# Reshaping a minibinder for the ATP synthase epsilon chain

The target, the ATP synthase epsilon chain from Fusobacteriota: MTNFNLEIVTPQKVILKEEATMVIARTIVGDIGILANHAPLVTELALGEMKIKHGDKEKDFFISGGFLEISKDKVLILADKAINAKDIDIEKEKEEKELYEAKLKKLSEDREIATTQQALKESLKKIELGSRRY

The starting binder, 79 residues long: MEKEGELRIRRITMKAPEEALRKVAEELEKLKNAKYPDAVIYEDGELLVITVPRRELAPFIRVIIRVVKERAERLEEEQ

Folding the sequences together gives this model.
Amino acid sequence: MTNFNLEIVTPQKVILKEEATMVIARTIVGDIGILANHAPLVTELALGEMKIKHGDKEKDFFISGGFLEISKDKVLILADKAINAKDIDIEKEKEEKELYEAKLKKLSEDREIATTQQALKESLKKIELGSRRY
Amino acid sequence: MEKEGELRIRRITMKAPEEALRKVAEELEKLKNAKYPDAVIYEDGELLVITVPRRELAPFIRVIIRVVKERAERLEEEQ
């Protein structure tokens, strides 16, 4: 299998730097499977899961607020939030979910509603990813 | 008169510590001034907002990724 370099960073730190054989990501225009020698691409990532494969090993990440650049033999991911699914604190995310749901019942301003809905979507996705068995 | 819809403006946002956003914003202003004068870039605390025509978005994303990656790597080396 042919490898490429994958890097995931946030504004605060480097999350991951390793070789991969495949990355499956959700973009704003649909899901994409990235292999070595993929054509150059720059796009915005959608909220969701990113799967990283290296041979028969697999990692799953929650990604929010992301951008993707494919160039040469390197794939770069910038995300506001990136967390390995196995590191998600499910109990905390369930508490956050309940708080956002309660907040939405009381909000009347469109901007606060949109922000809170986004936070709820993030918590729901984290619960889903953190609860999976591999 | 839906020509503005055809040129579709993209609003993208990035959340980061203010000092990181300031560096990103500086580099994006250079790109705006050099090639993309219609871009609008502003900071509000830990939020950076970029509004550009969709076809011009890729160069801005590349700069964002480059600057943030370089900063994150420098911070890791300082540990």

The site lies mostly on target strands. V9, V42, F67, L76 and L78 offer nonpolar surface, E7, E69 and D80 carry negative charge, and P11 and Q12 sit in a loop. The binder approaches mainly with helix 2, strand 1 and the loop after that strand.

Nothing here was measured: all structures and binding effects are computational predictions. Each design is compared with the template, the best design so far.

## Design 1

I'm tempted to drop I64->V with K69->I. Would that mean missing a better binder?

Prediction: No, it binds about the same. On helix 2, I64 grazes target L78, whereas valine meets target F67. I69 keeps lysine's contacts with target V9 and L76, losing both the salt bridge to target E7 and the like-charge proximity to target K74. These effects may cancel. The template stays.

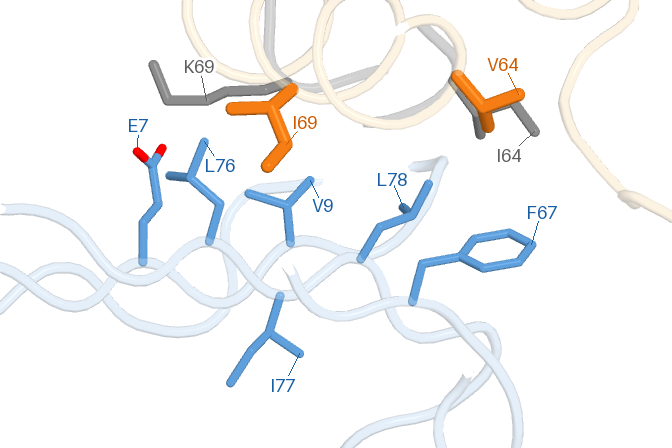
I64->V and K69->I near target E7, V9, F67 and L76, with old side chains gray, new ones orange and target residues blue. In every panel, a dashed line is a polar contact in that particular model; the description keeps to bonds found in a majority of the models.

## Design 2

How would K15->R change the interaction with the target?

Prediction: It would strengthen it. Both side chains, on strand 1, only brush target P11 and D80, so the contacts do not explain the gain. R15 enters the template.

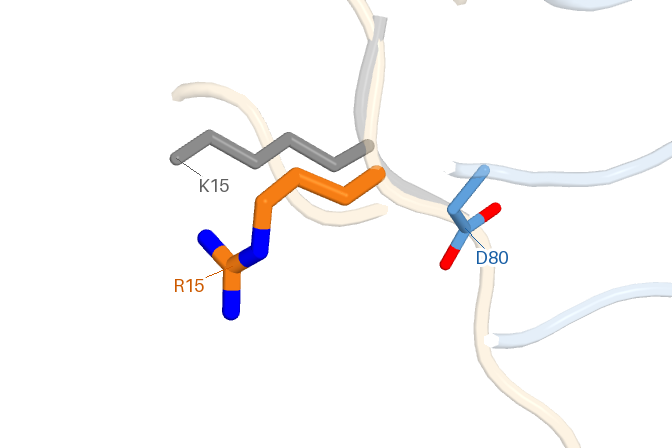
K15->R beside target D80.

## Design 3

What's the binding verdict on I64->F?

Prediction: Unfavorable, with weaker binding. The ring adds target L78 to the contact with target F67. However, binder M14 trades target P11 for F67, and binder P17 leaves target Q12. The extra bulk may unsettle these neighbors, and the change is set aside.

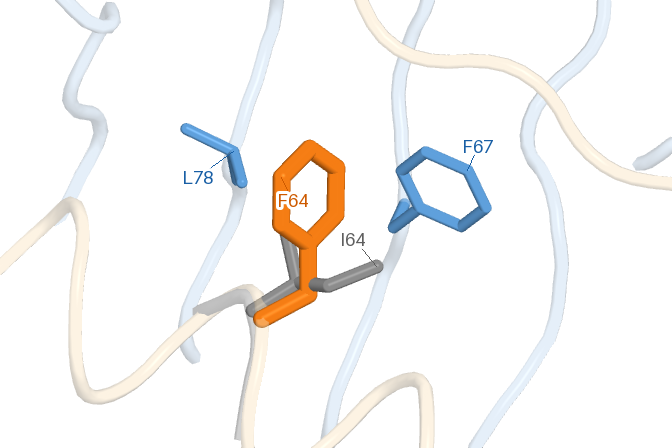
I64->F with target F67 and L78.

## Design 4

Would skipping M14->L, A20->I and I64->F together mean missing a better binder?

Prediction: Yes, keep them; binding improves. L14 on strand 1 retains target P11, I20 on helix 1 reaches target Q12 where alanine had no lasting contact, and F64 meets target P11 and L78. The binder resettles, and its R15 backbone hydrogen-bonds to target Q12. Since F64 alone fares worse, its value seems to depend on its surroundings. All three enter the template.

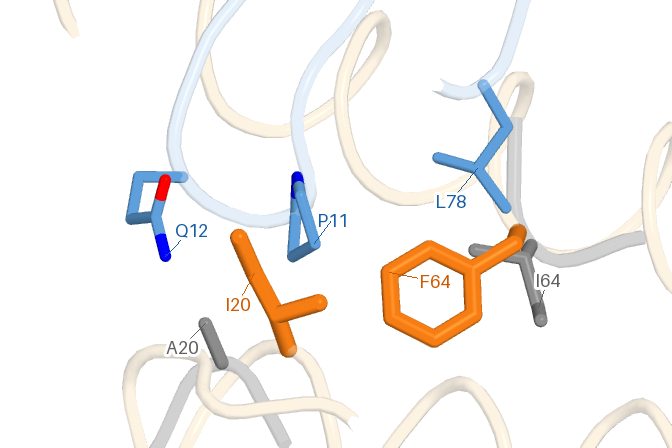
I64->F and A20->I near target P11, Q12 and L78, with the old binder overlaid on the new pose.

## Design 5

How would A58->S, F64->L and K69->R affect the interaction?

Prediction: They would weaken it greatly. Along helix 2, position 58 moves from target E69 to V42, and position 64 from target P11 and L78 to F67. Arginine preserves the salt bridge to target E7. The binder shifts, and its R15, P17 and I20 all release target Q12, a plausible cost that cannot be assigned to one change.

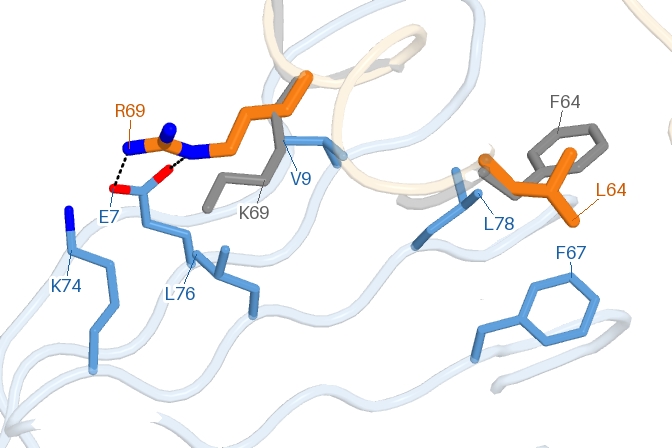
K69->R and F64->L near target E7, F67 and L78, with the old binder overlaid on the new pose.

## Design 6

What's the verdict on L47->R with I65->M?

Prediction: Unfavorable; binding weakens. Position 47, on strand 3, makes no lasting target contact either way. On helix 2, M65 keeps target L76 and L78, leaves V9 and reaches F67, L68 and E69. The binder repositions and again lets go of target Q12, which may outweigh methionine's wider reach.

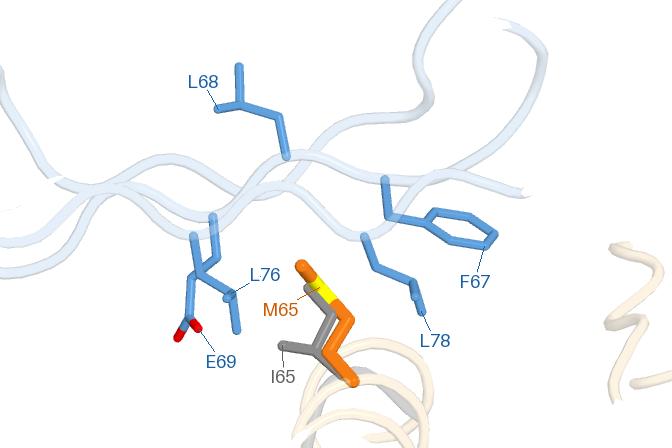
I65->M among target F67, L76 and L78, with the old binder overlaid on the new pose.

## Design 7

Suppose I drop E27->D with E76->Q. Would I miss a better binder?

Prediction: Yes, this pair binds better. Position 27, on helix 1, stays out of contact. On helix 2, glutamate had no stable partner, but Q76 lies against target K13 and V14 and hydrogen-bonds to the V14 backbone. As the binder adjusts, its R15 backbone switches from target Q12 to D80, and its R10 loses a salt bridge to target E44. Q76 is the likelier contributor, though not isolated. Both enter the template.

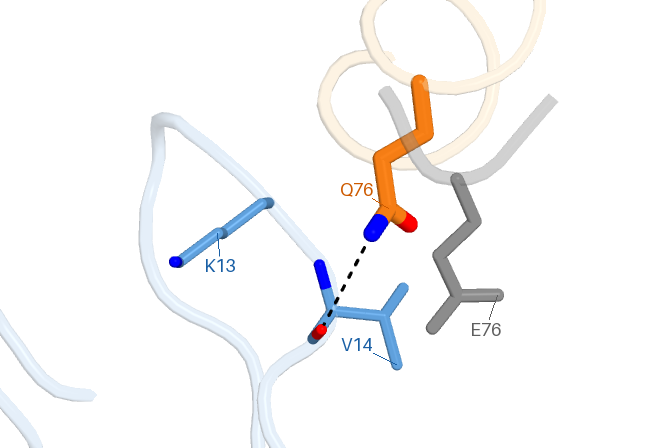
E76->Q beside target K13 and V14, with the old binder overlaid on the new pose.

## Design 8

How would A58->F with Q76->I alter binding?

Prediction: It would weaken sharply. F58 makes fuller contact with target V42 than alanine does, but I76 loses target K13 and V14. Isoleucine's side chain cannot hydrogen-bond, which may explain the decline, although the added ring could also contribute.

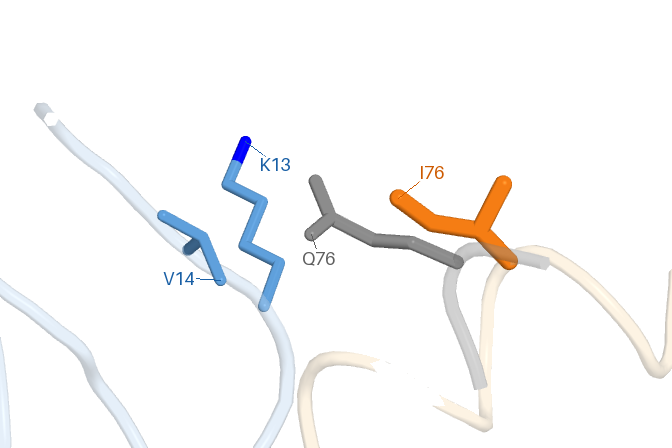
Q76->I near target K13 and V14.

## Design 9

What's the verdict on I20->V, F64->R and R66->N?

Prediction: Strongly unfavorable, with no reliable binding arrangement. In the template, I20 touches target P11 and Q12, F64 covers target F67 and L78, and R66 on helix 2 pairs with target E69. Shortening the first, putting charge on a nonpolar patch and removing a salt bridge could each hurt.

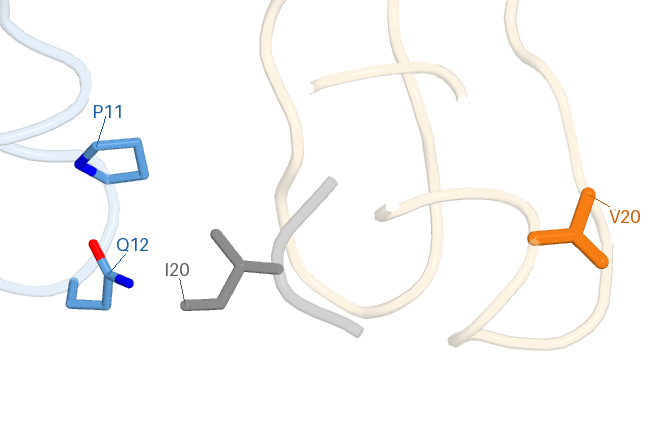
I20->V near target P11 and Q12, with the variant overlaid on the template's pose.

## Design 10

If I leave out I12->L, L14->M and I65->R, do I miss a better binder?

Prediction: No, binding declines. On strand 1, L12 keeps target F67, and M14 keeps target P11 and L78. R65 gains a salt bridge to target E7 but gives up target F67, as does binder F64. The new ion pair may not repay the lost nonpolar cover.

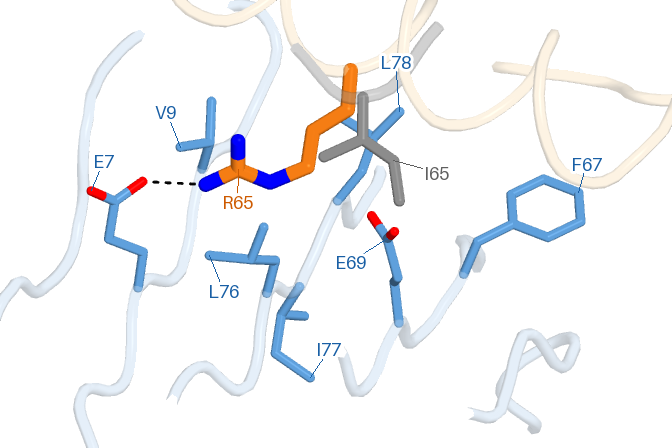
I65->R among target E7, F67, L76 and L78.

## Design 11

How would A58->G with A72->L change the interaction?

Prediction: It would weaken it greatly. Glycine, like alanine, only skims target V42, but tends to destabilize helices. Farther along helix 2, L72 adds target V9 and Q12 to K13, while binder Q76 loses target V14 and its hydrogen bond, and binder K69 loses target V9. Leucine may crowd its neighbors away.

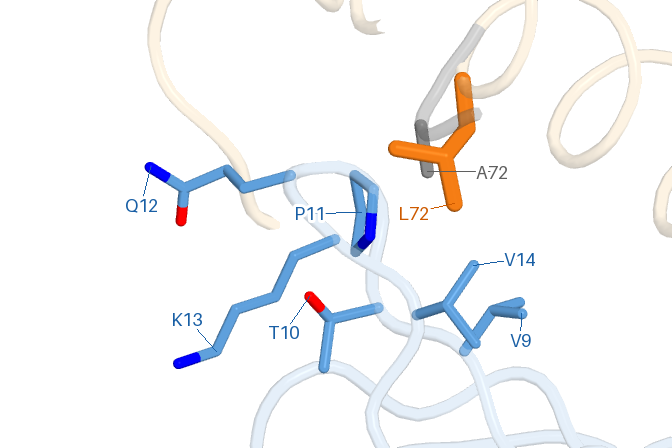
A72->L beside target V9, Q12, K13 and V14.

## Design 12

What's the verdict on P17->A, R62->M and R66->A?

Prediction: Strongly unfavorable; the model finds no convincing complex. The template's loop residue P17 rests against target Q12, and both helix 2 arginines form salt bridges with target E69. Losing those charges is a plausible cause, as is loosening the loop.

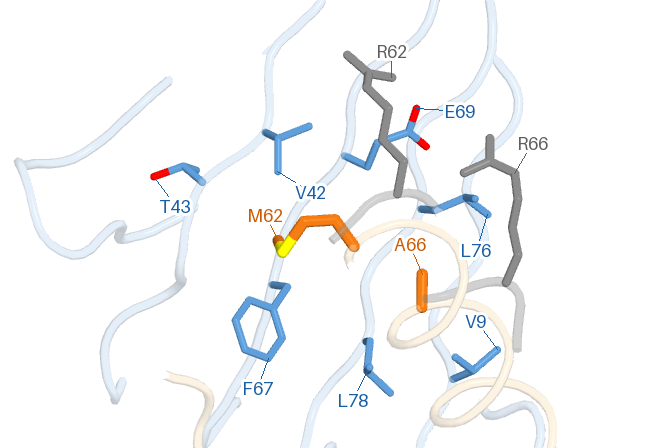
R62->M and R66->A near target V42 and E69, with the variant overlaid on the template's pose.

## Design 13

I'm inclined to drop I20->L with I65->L. Would I miss a better binder?

Prediction: No, binding falls steeply. L20 retains target P11 and Q12, and L65 retains target F67, L76 and L78 while adding E69. Only binder Q76's contact with target K13 disappears. Side-chain branching may matter, but the contacts do not explain so large a drop.

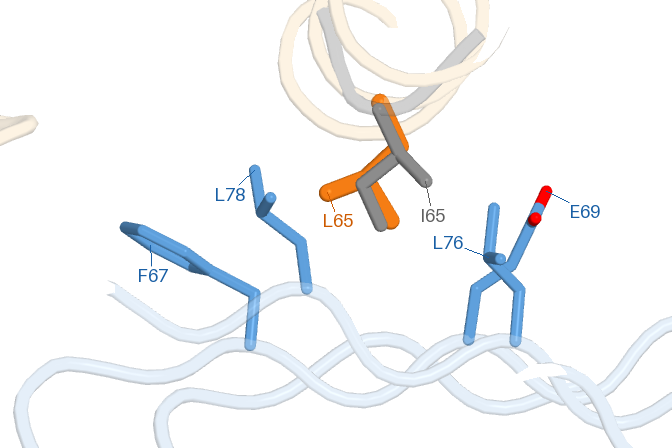
I65->L among target F67, E69, L76 and L78.

## Design 14

How would L14->K with K69->E affect binding?

Prediction: It would weaken drastically, leaving no dependable docking position. Lysine brings charge to where leucine meets nonpolar target P11 and L78. Glutamate replaces target E7's salt-bridge partner with a like charge. Either mismatch could be responsible.

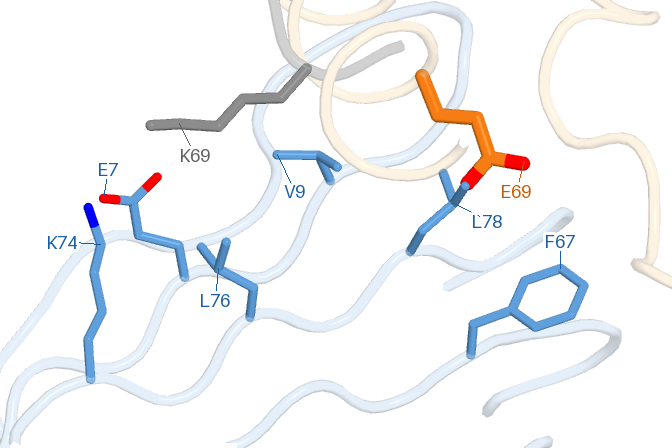
K69->E near target E7, V9 and K74, with the variant overlaid on the template's pose.

## Design 15

What's the verdict on R62->Q with R66->H?

Prediction: Unfavorable, with weaker binding. Q62 still touches target V42 and hydrogen-bonds to target E69, while H66 lies against target L76. Neither forms a salt bridge, suggesting that target E69 is better served by positive charge.

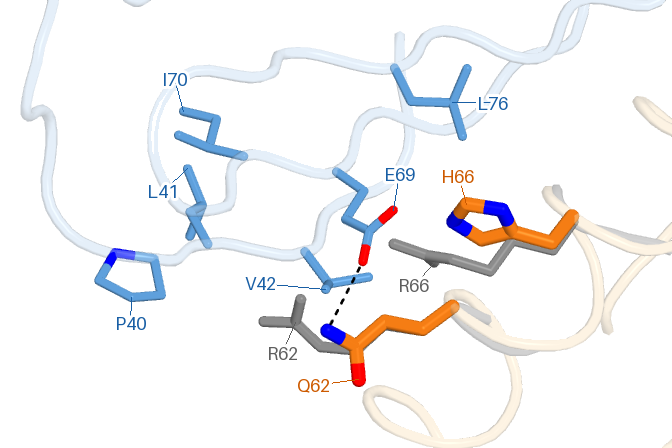
R62->Q and R66->H near target V42, E69 and L76.

## Design 16

Would dropping I65->M mean missing a better binder?

Prediction: No, it binds about the same. Methionine keeps target F67, L76 and L78 and extends to L68, E69 and I77, apparently without benefit. The template has changed since design 6, so that decline cannot simply be blamed on L47->R. I65 stays.

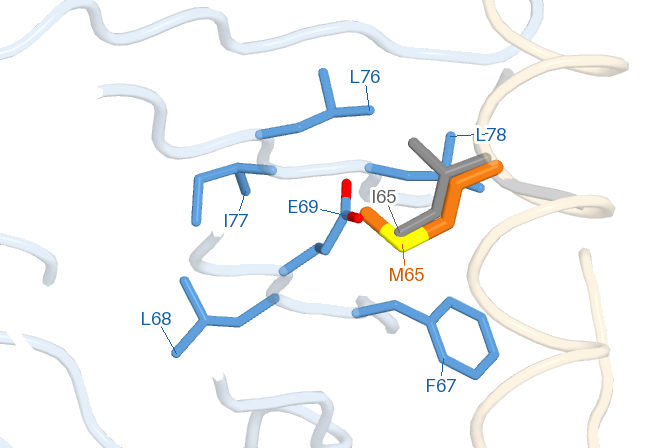
I65->M among target F67, L68, L76, I77 and L78.

## Design 17

How would F64->N change the interaction?

Prediction: It would weaken it severely, and no credible bound arrangement emerges. This lone change replaces the ring against target F67 and L78 with a small polar amide, supporting the inference that this patch needs a nonpolar partner.

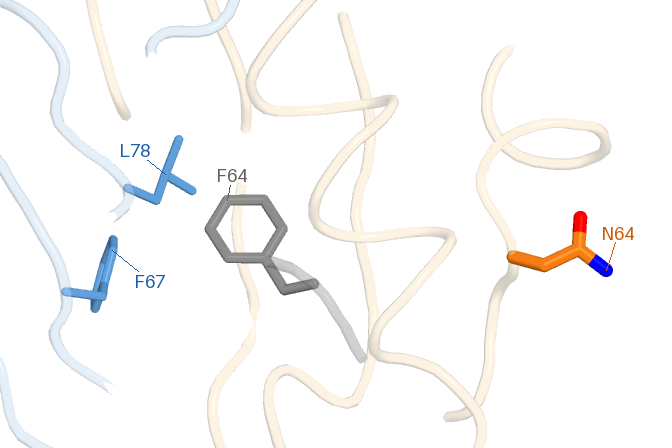
F64->N near target F67 and L78, with the variant overlaid on the template's pose.

## Design 18

What's the verdict on V68->I?

Prediction: Unfavorable; binding weakens. Both helix 2 side chains touch target P11 and L78. Binder E73 gains a salt bridge to target K17, but binder Q76 loses target K13. The extra methylene may disturb a snug fit, so V68 stays.

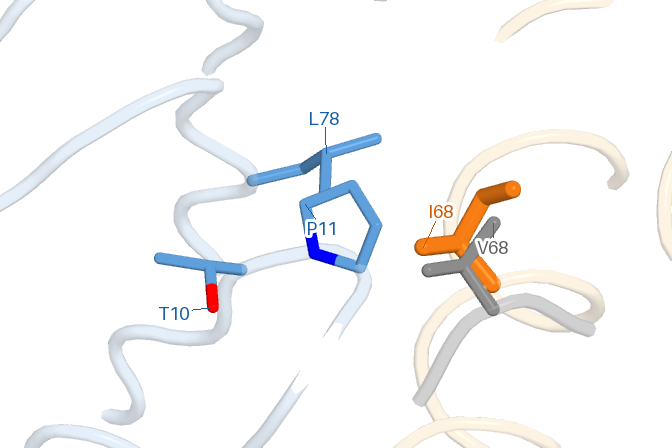
V68->I beside target P11 and L78.

## What this target wants

Design 7 is the best overall, carrying M14->L, K15->R, A20->I, E27->D, I64->F and E76->Q. It is predicted to bind far better than the start, with a confidently modelled interface.

Its sequence: MEKEGELRIRRITLRAPEEILRKVAEDLEKLKNAKYPDAVIYEDGELLVITVPRRELAPFIRVFIRVVKERAERLQEEQ

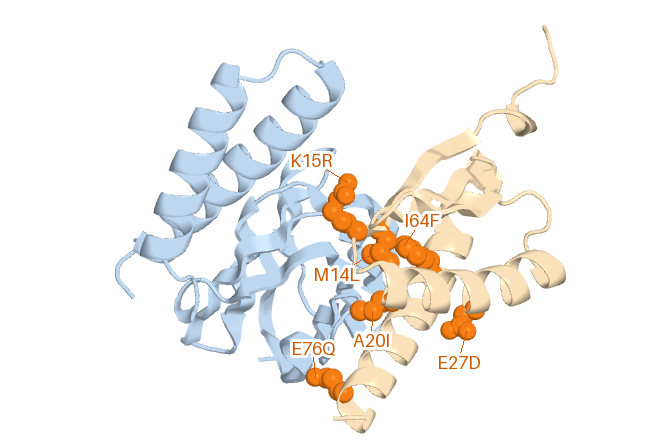
The final complex, with the target pale blue, the binder pale orange and side chains that differ from the start as orange spheres.

The predictions favor a nonpolar center, with binder I12, L14, I61, F64, I65 and V68 covering target P11, V42, F67, L76 and L78. Fit appears to matter more than size: F64 succeeds only alongside other changes, methionine at 65 adds nothing, and isoleucine at 68 loses ground.

Around that center, they favor binder R62 and R66 facing target E69, P17 and I20 against target Q12, Q76 bonding to the target V14 backbone, and arginine at 15 near target D80. Binder K69 pairs with target E7, though isoleucine is tolerated there alongside V64 in the starting design.

They disfavor a polar residue at binder position 64. Less certainly, because the changes come in groups, they argue against charge at 14 or 65, an acid at 69, bulk at 72, and removing the arginines that face target E69.